Q: An arginine reaches out from a beta strand of the target, on a face it shares with several methionines. The protein is a Streptomycetaceae coenzyme Q-binding protein with a COQ10 START domain, and the binder is a nanobody.

Target: MVMESIDVDVPLHSVYNQWTQFEDFPSFMDGVEAVHQTDDRHAQWTTKVAGARREFCTEIVDQLPDERISWRTVGGDVRQMGIVTFQRLDDARTRVSLAMDFEPHSIAEKAGDLLGVLDRQVTGDLKRFKGFIEQRGLESGGWRGRLAPDGGPAAPAGGGPAGLGDAPVRERPESRMTGEGAPPPPADRDDPRHG

Starting nanobody: QVQLQESGGGLVQPGGSLRLSCAASGDISGILEIGWYRQAPGHQRELVAVKYSGGDTSYTESVKGRFTISRDNARKMVYLQMNSLKPEDTAVYYCNADKIYRRSGYLYAEDYWGQGTQVTVSS

In silico complex, binder last:
């Protein structure tokens, strides 16, 4: 398992919200060509890393606003899992931690250099994310829904007792287009995550 | 499972020093971060110092330059050296660890907390 952390000079709410904008990742992540969200839990990815183009799907297993997002690959060429966690340092700073690993039964897991490659990828992804959100100052959008590990439907973000609260809120990607230089998401469709 | 046990709290005069210890036991693999929080009566629990798995540290501004977090992996210990103590440092100090673990093909996060140790800086 590879675990890396980085401090981001942006408030927690905005850092988390930006991370939920997976379709923006191709605009700053190295090796990510396209991301297409198909529902609240699933996305299709196209990557090109070290000359190898890969296609795979991800499933989010656990998502809690301002706290964490956990996922795995569920089809295609790549067999890995990840979790990102968020911690408020103060009103203007957030600690982002990214952990990634392979499924235990994967043959590729035994390759000795594979953890070194994954570690460099995790470190690079964190640095590129930091640069992207700090240069913008505000997130391009946000999704505030909750996804429980039981595979159930999205629950409202507002946290009354045991999941009571507001409906998930989708922010439009274009809210930050003027004067900021951030590219639009590669997908032209509305984000399906709010249901 | 991770269990955390704090020690080293007590009563100290302003300007004094204390060293808090946190003993970690159980399966400590996958610790993402370990550190110290404090809670004074009528206040929310706040971060004091944390050490991340990559070696970086973070401190709340009011203790910077006075407190030092360190970790002894061989002894499964985390320490908080507190120097130049002030009355406003009076609180219950908690050891905390965030752990990442693998279960059913996914990664999960879980928090662990100690019972707390009282630090009192008398005027």
């Amino acid at each position: 398992m590879v675990m890396e952390s980085i401090d981001v000079d942006v408030p927690l709410h905005s850092v988390y919200n930006q991370w939920t904008q997976f379709e923006d990742f191709p605009s700053f992540m190295d090796g990510v060509e396209a991301v297409h969200q198909t529902d609240d839990r699933h996305a299709q990815w196209t990557t090109k890393v070290a000359g190898a183009r890969r296609e795979f799907c991800t499933e989010i297993v656990d998502q809690l606003p301002d706290e964490r997002i956990s996922w795995r690959t569920v089809g295609g060429d790549v067999r890995q899992m990840g979790i990102v966690t968020f911690q408020r340092l103060d009103d203007a700073r957030t600690r982002v931690s990214l952990a990634m690993d392979f499924e235990p039964h994967s043959i590729a897991e035994k390759a000795g250099d594979l953890l070194g490659v994954l570690d460099r990828q995790v470190t690079g992804d964190l640095k590129r994310f930091k640069g992207f959100i700090e240069q913008r100052g505000l997130e391009s959008g946000g999704w505030r829904g909750r996804l429980a590990p039981d595979g159930g439907p999205a629950a409202p973000a507002g946290g009354g007792p045991a999941g009571l609260g507001d409906a998930p809120v989708r922010e439009r990607p274009e809210s930050r287009m003027t004067g900021e230089g951030a590219p639009p998401p590669p997908a032209d469709r509305d984000d399906p995550r709010h249901g | 499972q991770v269990q955390l046990q704090e020690s080293g709290g007590g009563l100290v005069q302003p300007g004094g020093s204390l060293r808090l210890s946190c003993a970690a036991s159980g399966d400590i693999s996958g610790i993402l971060e370990i550190g110290w929080y404090r809670q004074a009566p009528g206040h929310q629990r706040e971060l004091v110092a944390v050490k991340y798995s990559g070696g970086d540290t973070s401190y709340t501004e009011s203790v910077k330059g006075r407190f030092t977090i360190s970790r002894d992996n061989a002894r499964k210990m985390v320490y908080l050296q507190m120097n130049s103590l002030k009355p406003e440092d009076t609180a219950v100090y908690y050891c905390n660890a965030d752990k990442i673990y693998r279960r059913s093909g996914y990664l999960y996060a879980e928090d662990y907390w100690g019972q707390g140790t009282q630090v009192t800086v008398s005027s």

How do they meet?

A: That arginine, target Arg95, pairs with binder Asp56 in CDR2, while CDR3 lies over target Met81, Ile83 and Ala99. Numbering runs sequentially along each chain, with no antibody scheme. All structures and binding outcomes here come from computation, not experiment. Each variant is compared with the baseline, the best design so far.

Q: What does R102Y/L107G do in CDR3?

A: Predicted affinity falls sharply, and no reliable pose emerges. Binder Arg102 has a salt bridge to target Asp101, and Leu107 nestles against the target's Met81, Gly82, Ile83, Ala99 and Met100. Tyrosine lacks the charge and glycine the hydrophobic bulk, so either loss could be responsible.

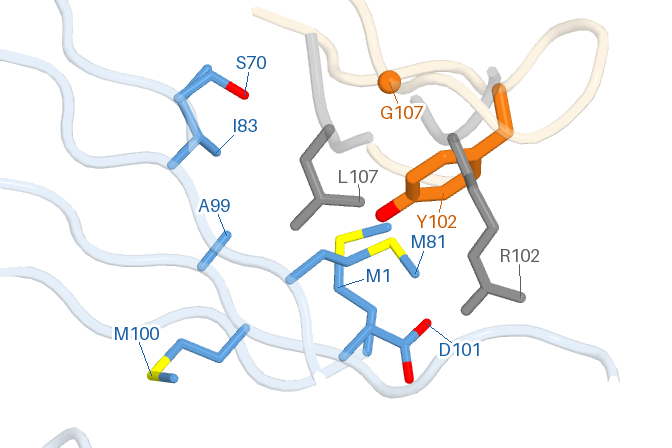
L107G/R102Y overlaid on the earlier pose near target Met81, Ile83 and Asp101, with old side chains gray, new ones orange and target residues blue. In every panel, a dashed line is a polar contact in that particular model; the description keeps to bonds found in a majority of the models.

Q: And S53N/G105N?

A: Computed binding stays about level, so the baseline stands. In CDR3, binder Asn105 hydrogen-bonds to target Arg72, which glycine only grazes, while CDR2 position 53 remains at the fringe of target Met3. The framework also gains hydrogen bonds and binder Leu32 leaves target Ser97, with no net benefit.

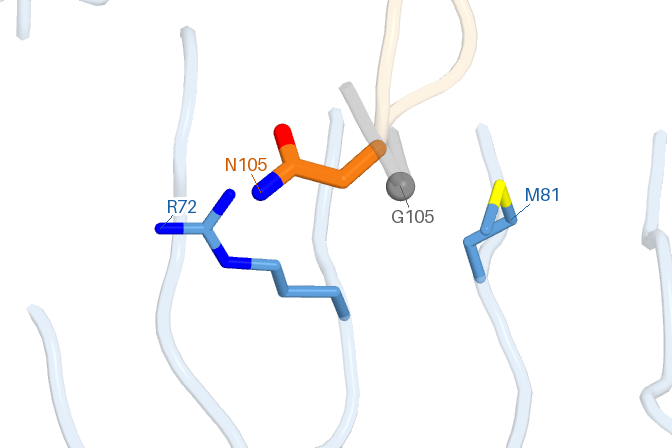
G105N beside target Arg72 and Met81.

Q: What about Y106G/L107I?

A: It comes out behind in the prediction. Binder Tyr106 gives up hydrogen bonds to target Glu59 and Arg72, along with its ring's packing. Ile107 keeps the backbone hydrogen bond to target Ser70, but the pose shifts and it trades target Ala99 for Met1. Isoleucine branches nearer the backbone and may fit less well than leucine, though neither mutation is isolated.

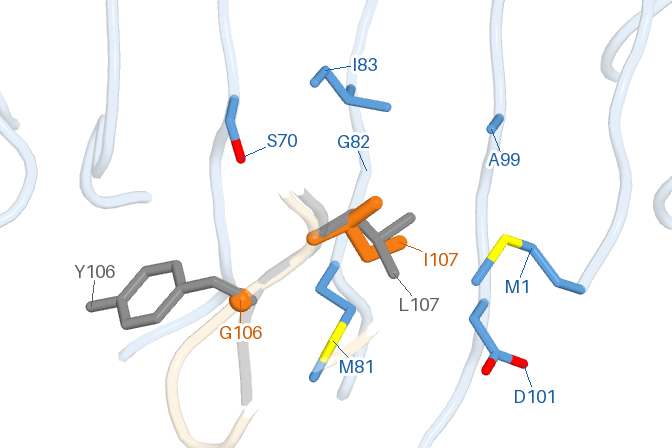
L107I/Y106G with target Ser70, Met81, Ile83 and Ala99.

Q: How does Y106K/A109G fare?

A: The modelled interaction gets much weaker, with no dependable placement of the nanobody. Lysine replaces the binder ring lying against target Val61, Trp71 and Arg72, and might be repelled by that arginine. Binder Ala109 only brushes target Ile83 and Thr85, but glycine there could loosen CDR3.

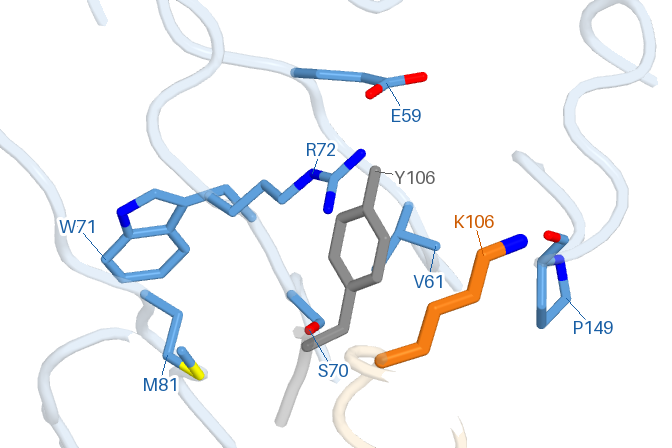
Y106K overlaid on the earlier pose near target Glu59, Trp71 and Arg72.

Q: What happens with Y52H/Y106G?

A: Predicted affinity rises, and this becomes the baseline. In CDR2, binder Tyr52 hydrogen-bonds to target Gln87; the smaller His52 bonds to target Arg95 instead, still resting against it. The pose shifts, with binder Glu33 taking over Gln87 and the backbone of binder Tyr59 reaching target Arg93. Gly106 makes little contact, so that tyrosine is evidently dispensable here. Since Y106G also appears in a losing variant, histidine is the likelier source of the gain.

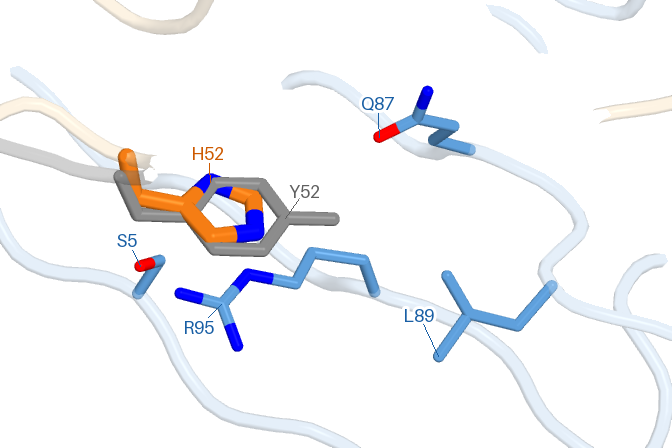
Y52H among target Ser5, Gln87, Leu89 and Arg95.

Q: And G30N/L32S/T57A, across CDR1 and CDR2?

A: Computed binding goes up, and all three mutations carry forward. Binder Asn30 settles against target Met1, where glycine has no lasting contact. Ser32 gives up leucine's packing on target Met3 and Ser97, and Ala57 just skims target Arg95. As the pose moves, binder Glu33 swaps Gln87 for a salt bridge to Arg95, binder Val50 leans on that arginine, and His52 leaves it for the strand around Met3. This rearrangement may explain the gain, but no single mutation can be credited.

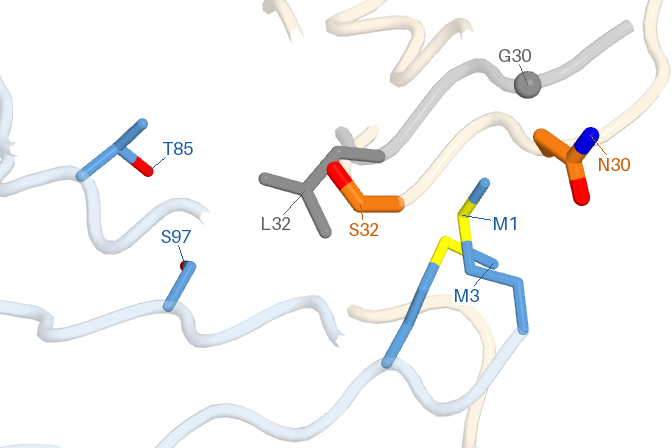
L32S/G30N near target Met1, Met3 and Ser97.

Q: What comes of I31P/S104G/E110T?

A: It lands far behind in the prediction. Binder positions 31 and 110 lose only faint contacts, and Gly104 retains the backbone hydrogen bond to target Arg72. However, the pose shifts and binder His52 loses its hold on target Met3. Proline restricts the backbone and may distort CDR1, with effects on the neighboring loop.

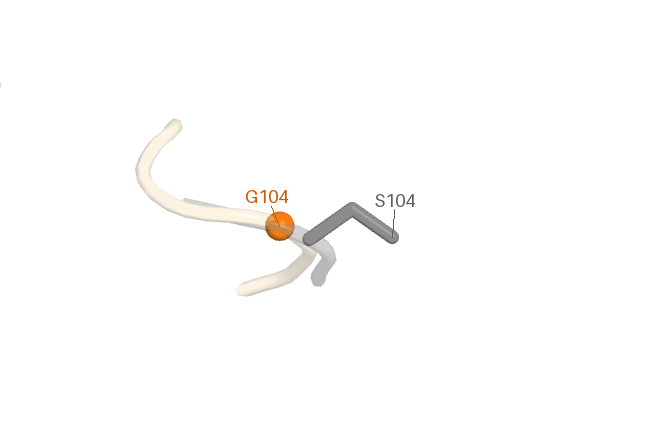
S104G, with no target residue near enough to draw.

Q: How about D56Y/S58H/R103K?

A: Computed binding goes down steeply, and the pose becomes uncertain. In CDR2, binder Ser58 hydrogen-bonds to target Asp7 and Arg95 while sitting against Leu89. A histidine there and a tyrosine at 56 could crowd that spot. Binder Arg103 has no stable target contact to lose.

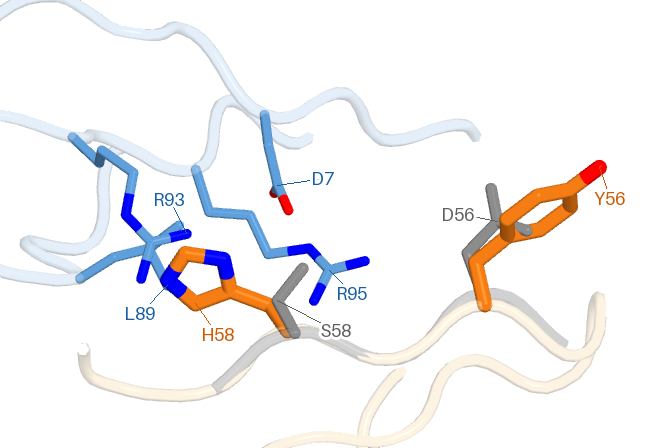
S58H/D56Y overlaid on the earlier pose near target Asp7, Leu89 and Arg95.

Q: What does Y101F/G106R give?

A: A large fall in predicted affinity, without a trustworthy pose. Binder Tyr101 makes no consistent target contact, while Arg106 would bring a long, positive side chain near target Arg72. Both variants with a positive residue at 106 do badly, which suggests repulsion, although each carries a second mutation.

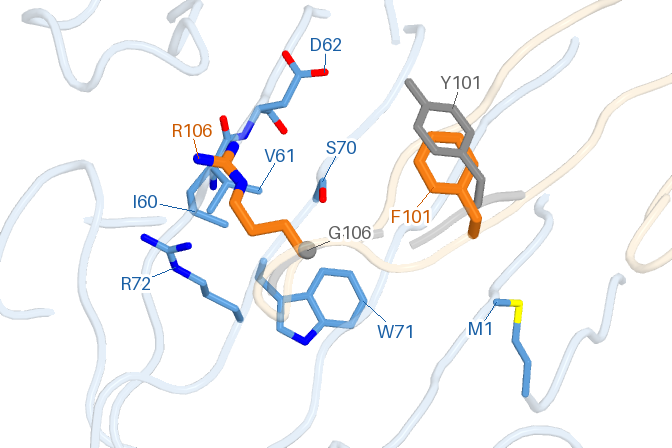
G106R/Y101F overlaid on the earlier pose near target Val61, Asp62 and Arg72.

Q: And S53A/A57L/G105T?

A: The modelled interaction gets weaker. All three binder positions touch the target only lightly, before and after, so their own contacts explain little. The pose shifts, costing binder His52 its hydrogen bond to the backbone of target Met3, and binder Ser58 and Thr60 their contacts with target Leu89.

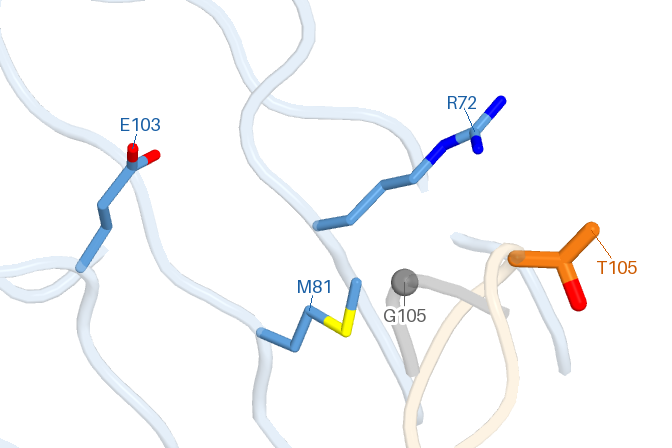
G105T near target Arg72, Met81 and Glu103.

Q: Where does D56V/R102V land?

A: Far behind in the prediction, with no settled pose. In this baseline, binder Asp56 is only marginally in touch with target Arg95, and binder Arg102 lies against target Met81. Valine has neither arginine's reach nor its charge. Both replacements of Arg102 accompany large losses, hinting that it matters, though neither comes alone.

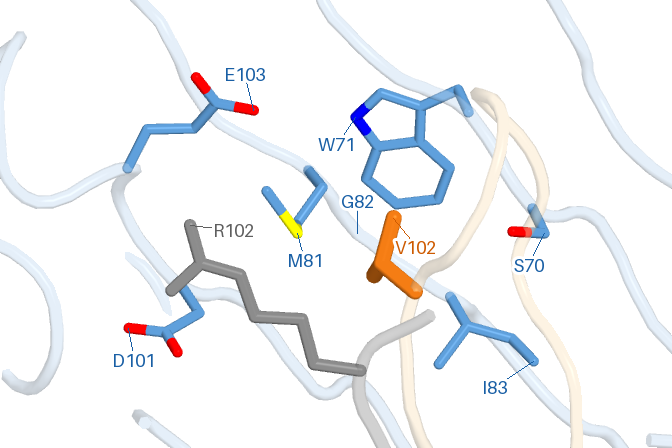
R102V overlaid on the earlier pose near target Met81, Asp101 and Glu103.

Q: What about N30G/S32I/H52F?

A: Predicted affinity falls. Binder Gly30 lets go of target Met1, although Ile32 gains packing on target Met3. Binder His52 lies along target Met3, Glu4 and Ser5 and hydrogen-bonds to the Met3 backbone. Phenylalanine's ring cannot make that bond and sits against target Arg95 instead. Binder Ser58 and Thr60 again lose target Leu89. A compact, polar ring seems the better fit at 52.

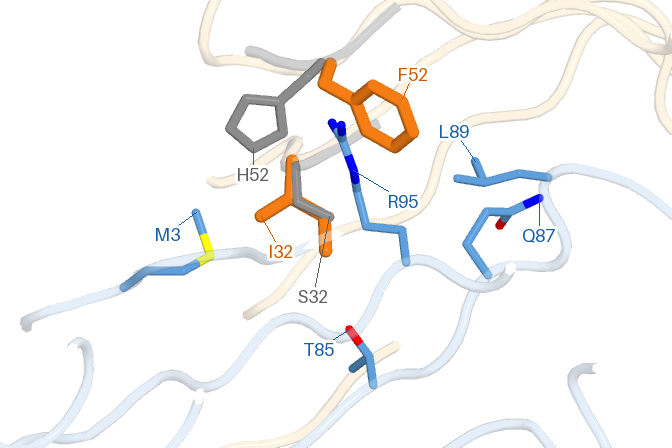
H52F/S32I near target Met3, Gln87 and Arg95, with the old binder overlaid on the new pose.

Q: How does Y59F/L107F compare?

A: Computed binding goes down. Binder Phe59 keeps the backbone hydrogen bond to target Arg93. Phe107 covers much of leucine's patch but, like isoleucine, exchanges target Ala99 for Met1, suggesting that shape matters as well as hydrophobicity. The binder also loses Glu61's salt bridge to Arg93 and Thr60's hydrogen bond to target Leu89, so the cause may lie at either end.

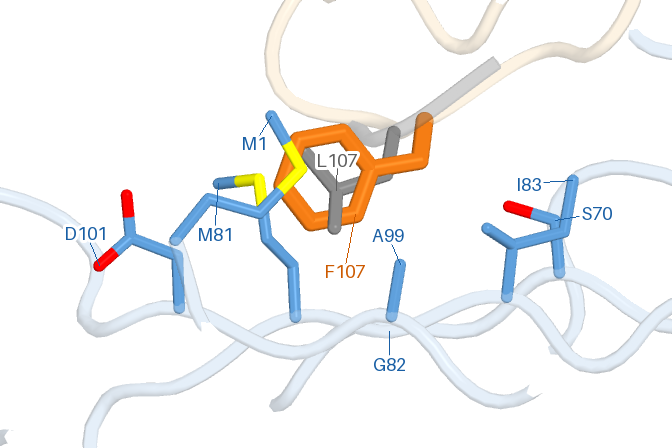
L107F with target Met1, Met81, Ile83 and Ala99.

Q: And A109W/E110H in CDR3?

A: The modelled interaction gets far weaker. Both original side chains are peripheral, yet the nanobody adopts a different pose altogether. Binder Trp109 lies along target Glu139 through Gly142, and His110 hydrogen-bonds to target Asp24 and Ser140. Tryptophan may be too bulky for alanine's place beside target Ile83 and Thr85.

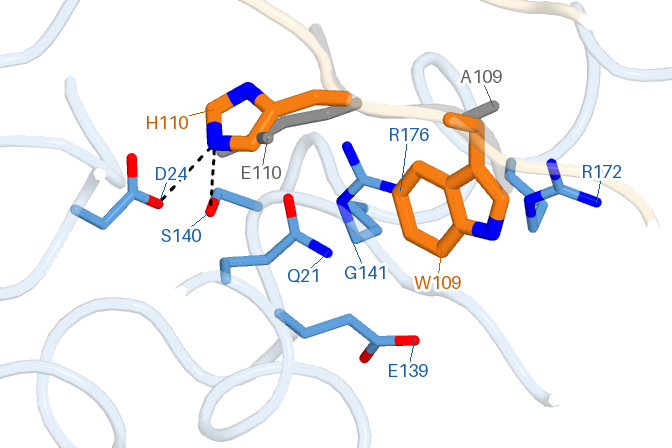
A109W/E110H near target Asp24, Glu139 and Ser140, with the old binder overlaid on the new pose.

Q: What does I28T/D56S do?

A: It comes out ahead in the prediction and becomes the baseline. Binder Ser56 hydrogen-bonds to target Arg95, which aspartate only grazes in the preceding baseline. Position 28 in CDR1 has no regular target contact with either residue. That points to the small hydroxyl at 56, though it isn't isolated, and some contacts are lost, including binder His52's hydrogen bond to target Met3.

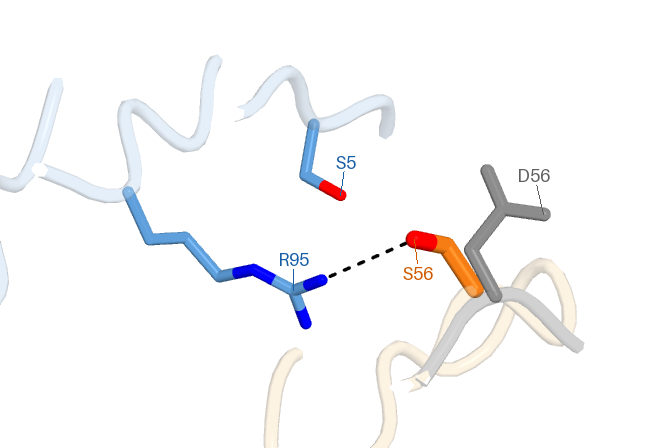
D56S beside target Ser5 and Arg95.

Q: And S32M/S56R/S104D?

A: Computed binding is essentially unchanged, and the mutations are not kept. Binder Met32 rests on target Met3, Thr85 and Ser97, Asp104 makes a backbone hydrogen bond to target Arg72, and His52 regains its bond to Met3. Binder Arg56 contacts target Arg95 and bonds to it through backbone, but brings like charges together, which may offset the gains.

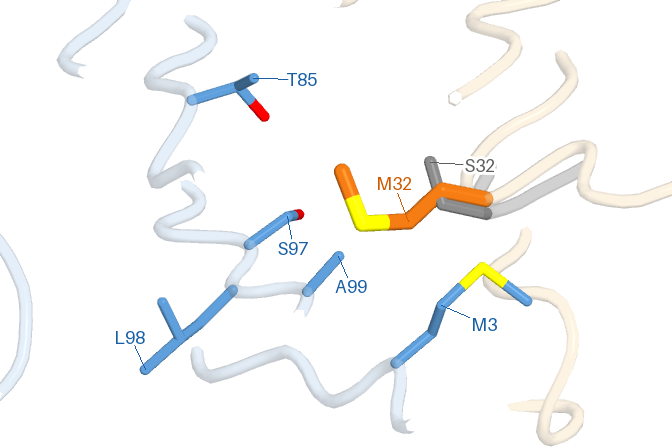
S32M near target Met3, Thr85 and Ser97.

Q: Which design is best overall?

A: The one carrying I28T/G30N/L32S/Y52H/D56S/T57A/Y106G. Its predicted affinity is far above the starting nanobody's, and its interface is modelled with confidence.

Final nanobody: QVQLQESGGGLVQPGGSLRLSCAASGDTSNISEIGWYRQAPGHQRELVAVKHSGGSASYTESVKGRFTISRDNARKMVYLQMNSLKPEDTAVYYCNADKIYRRSGGLYAEDYWGQGTQVTVSS

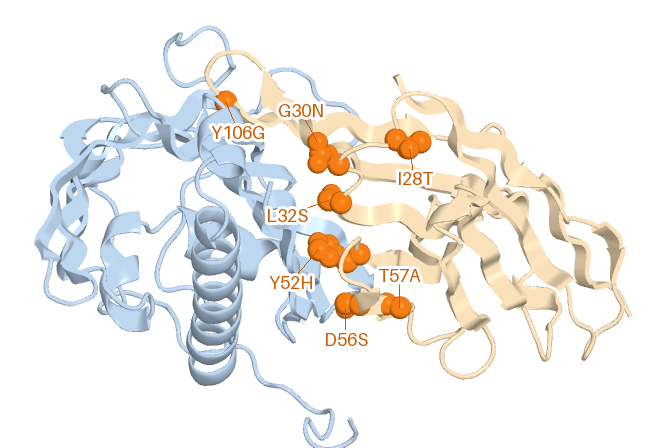
The final complex, with the target pale blue, the binder pale orange and side chains that differ from the start as orange spheres.

Q: So what does this target want from a binder?

A: The predictions favor surrounding target Arg95 with complementary side chains: an acid at binder 33, valine at 50 and small hydroxyls at 56 and 58, with Ser58 also reaching target Asp7. They favor histidine at binder 52 along target Met3 to Ser5, and asparagine at 30 against Met1. In the framework, Tyr37 hydrogen-bonds to target Gln87 and Leu47 meets Leu89.

In CDR3, they favor hydrophobic Ile100 and Leu107 over target Ile83 and Ala99, Arg102 paired with target Asp101, and Tyr108 against target Val61 and Pro149. Glycine suffices at 106.

They weigh against replacing binder Arg102 or Leu107, positive charge at 106, a larger residue at 58, proline at 31 and tryptophan at 109, though each is seen only alongside other mutations. Extra contacts alone do not reliably raise predicted affinity, especially when the contacts along the target's strands are lost in exchange.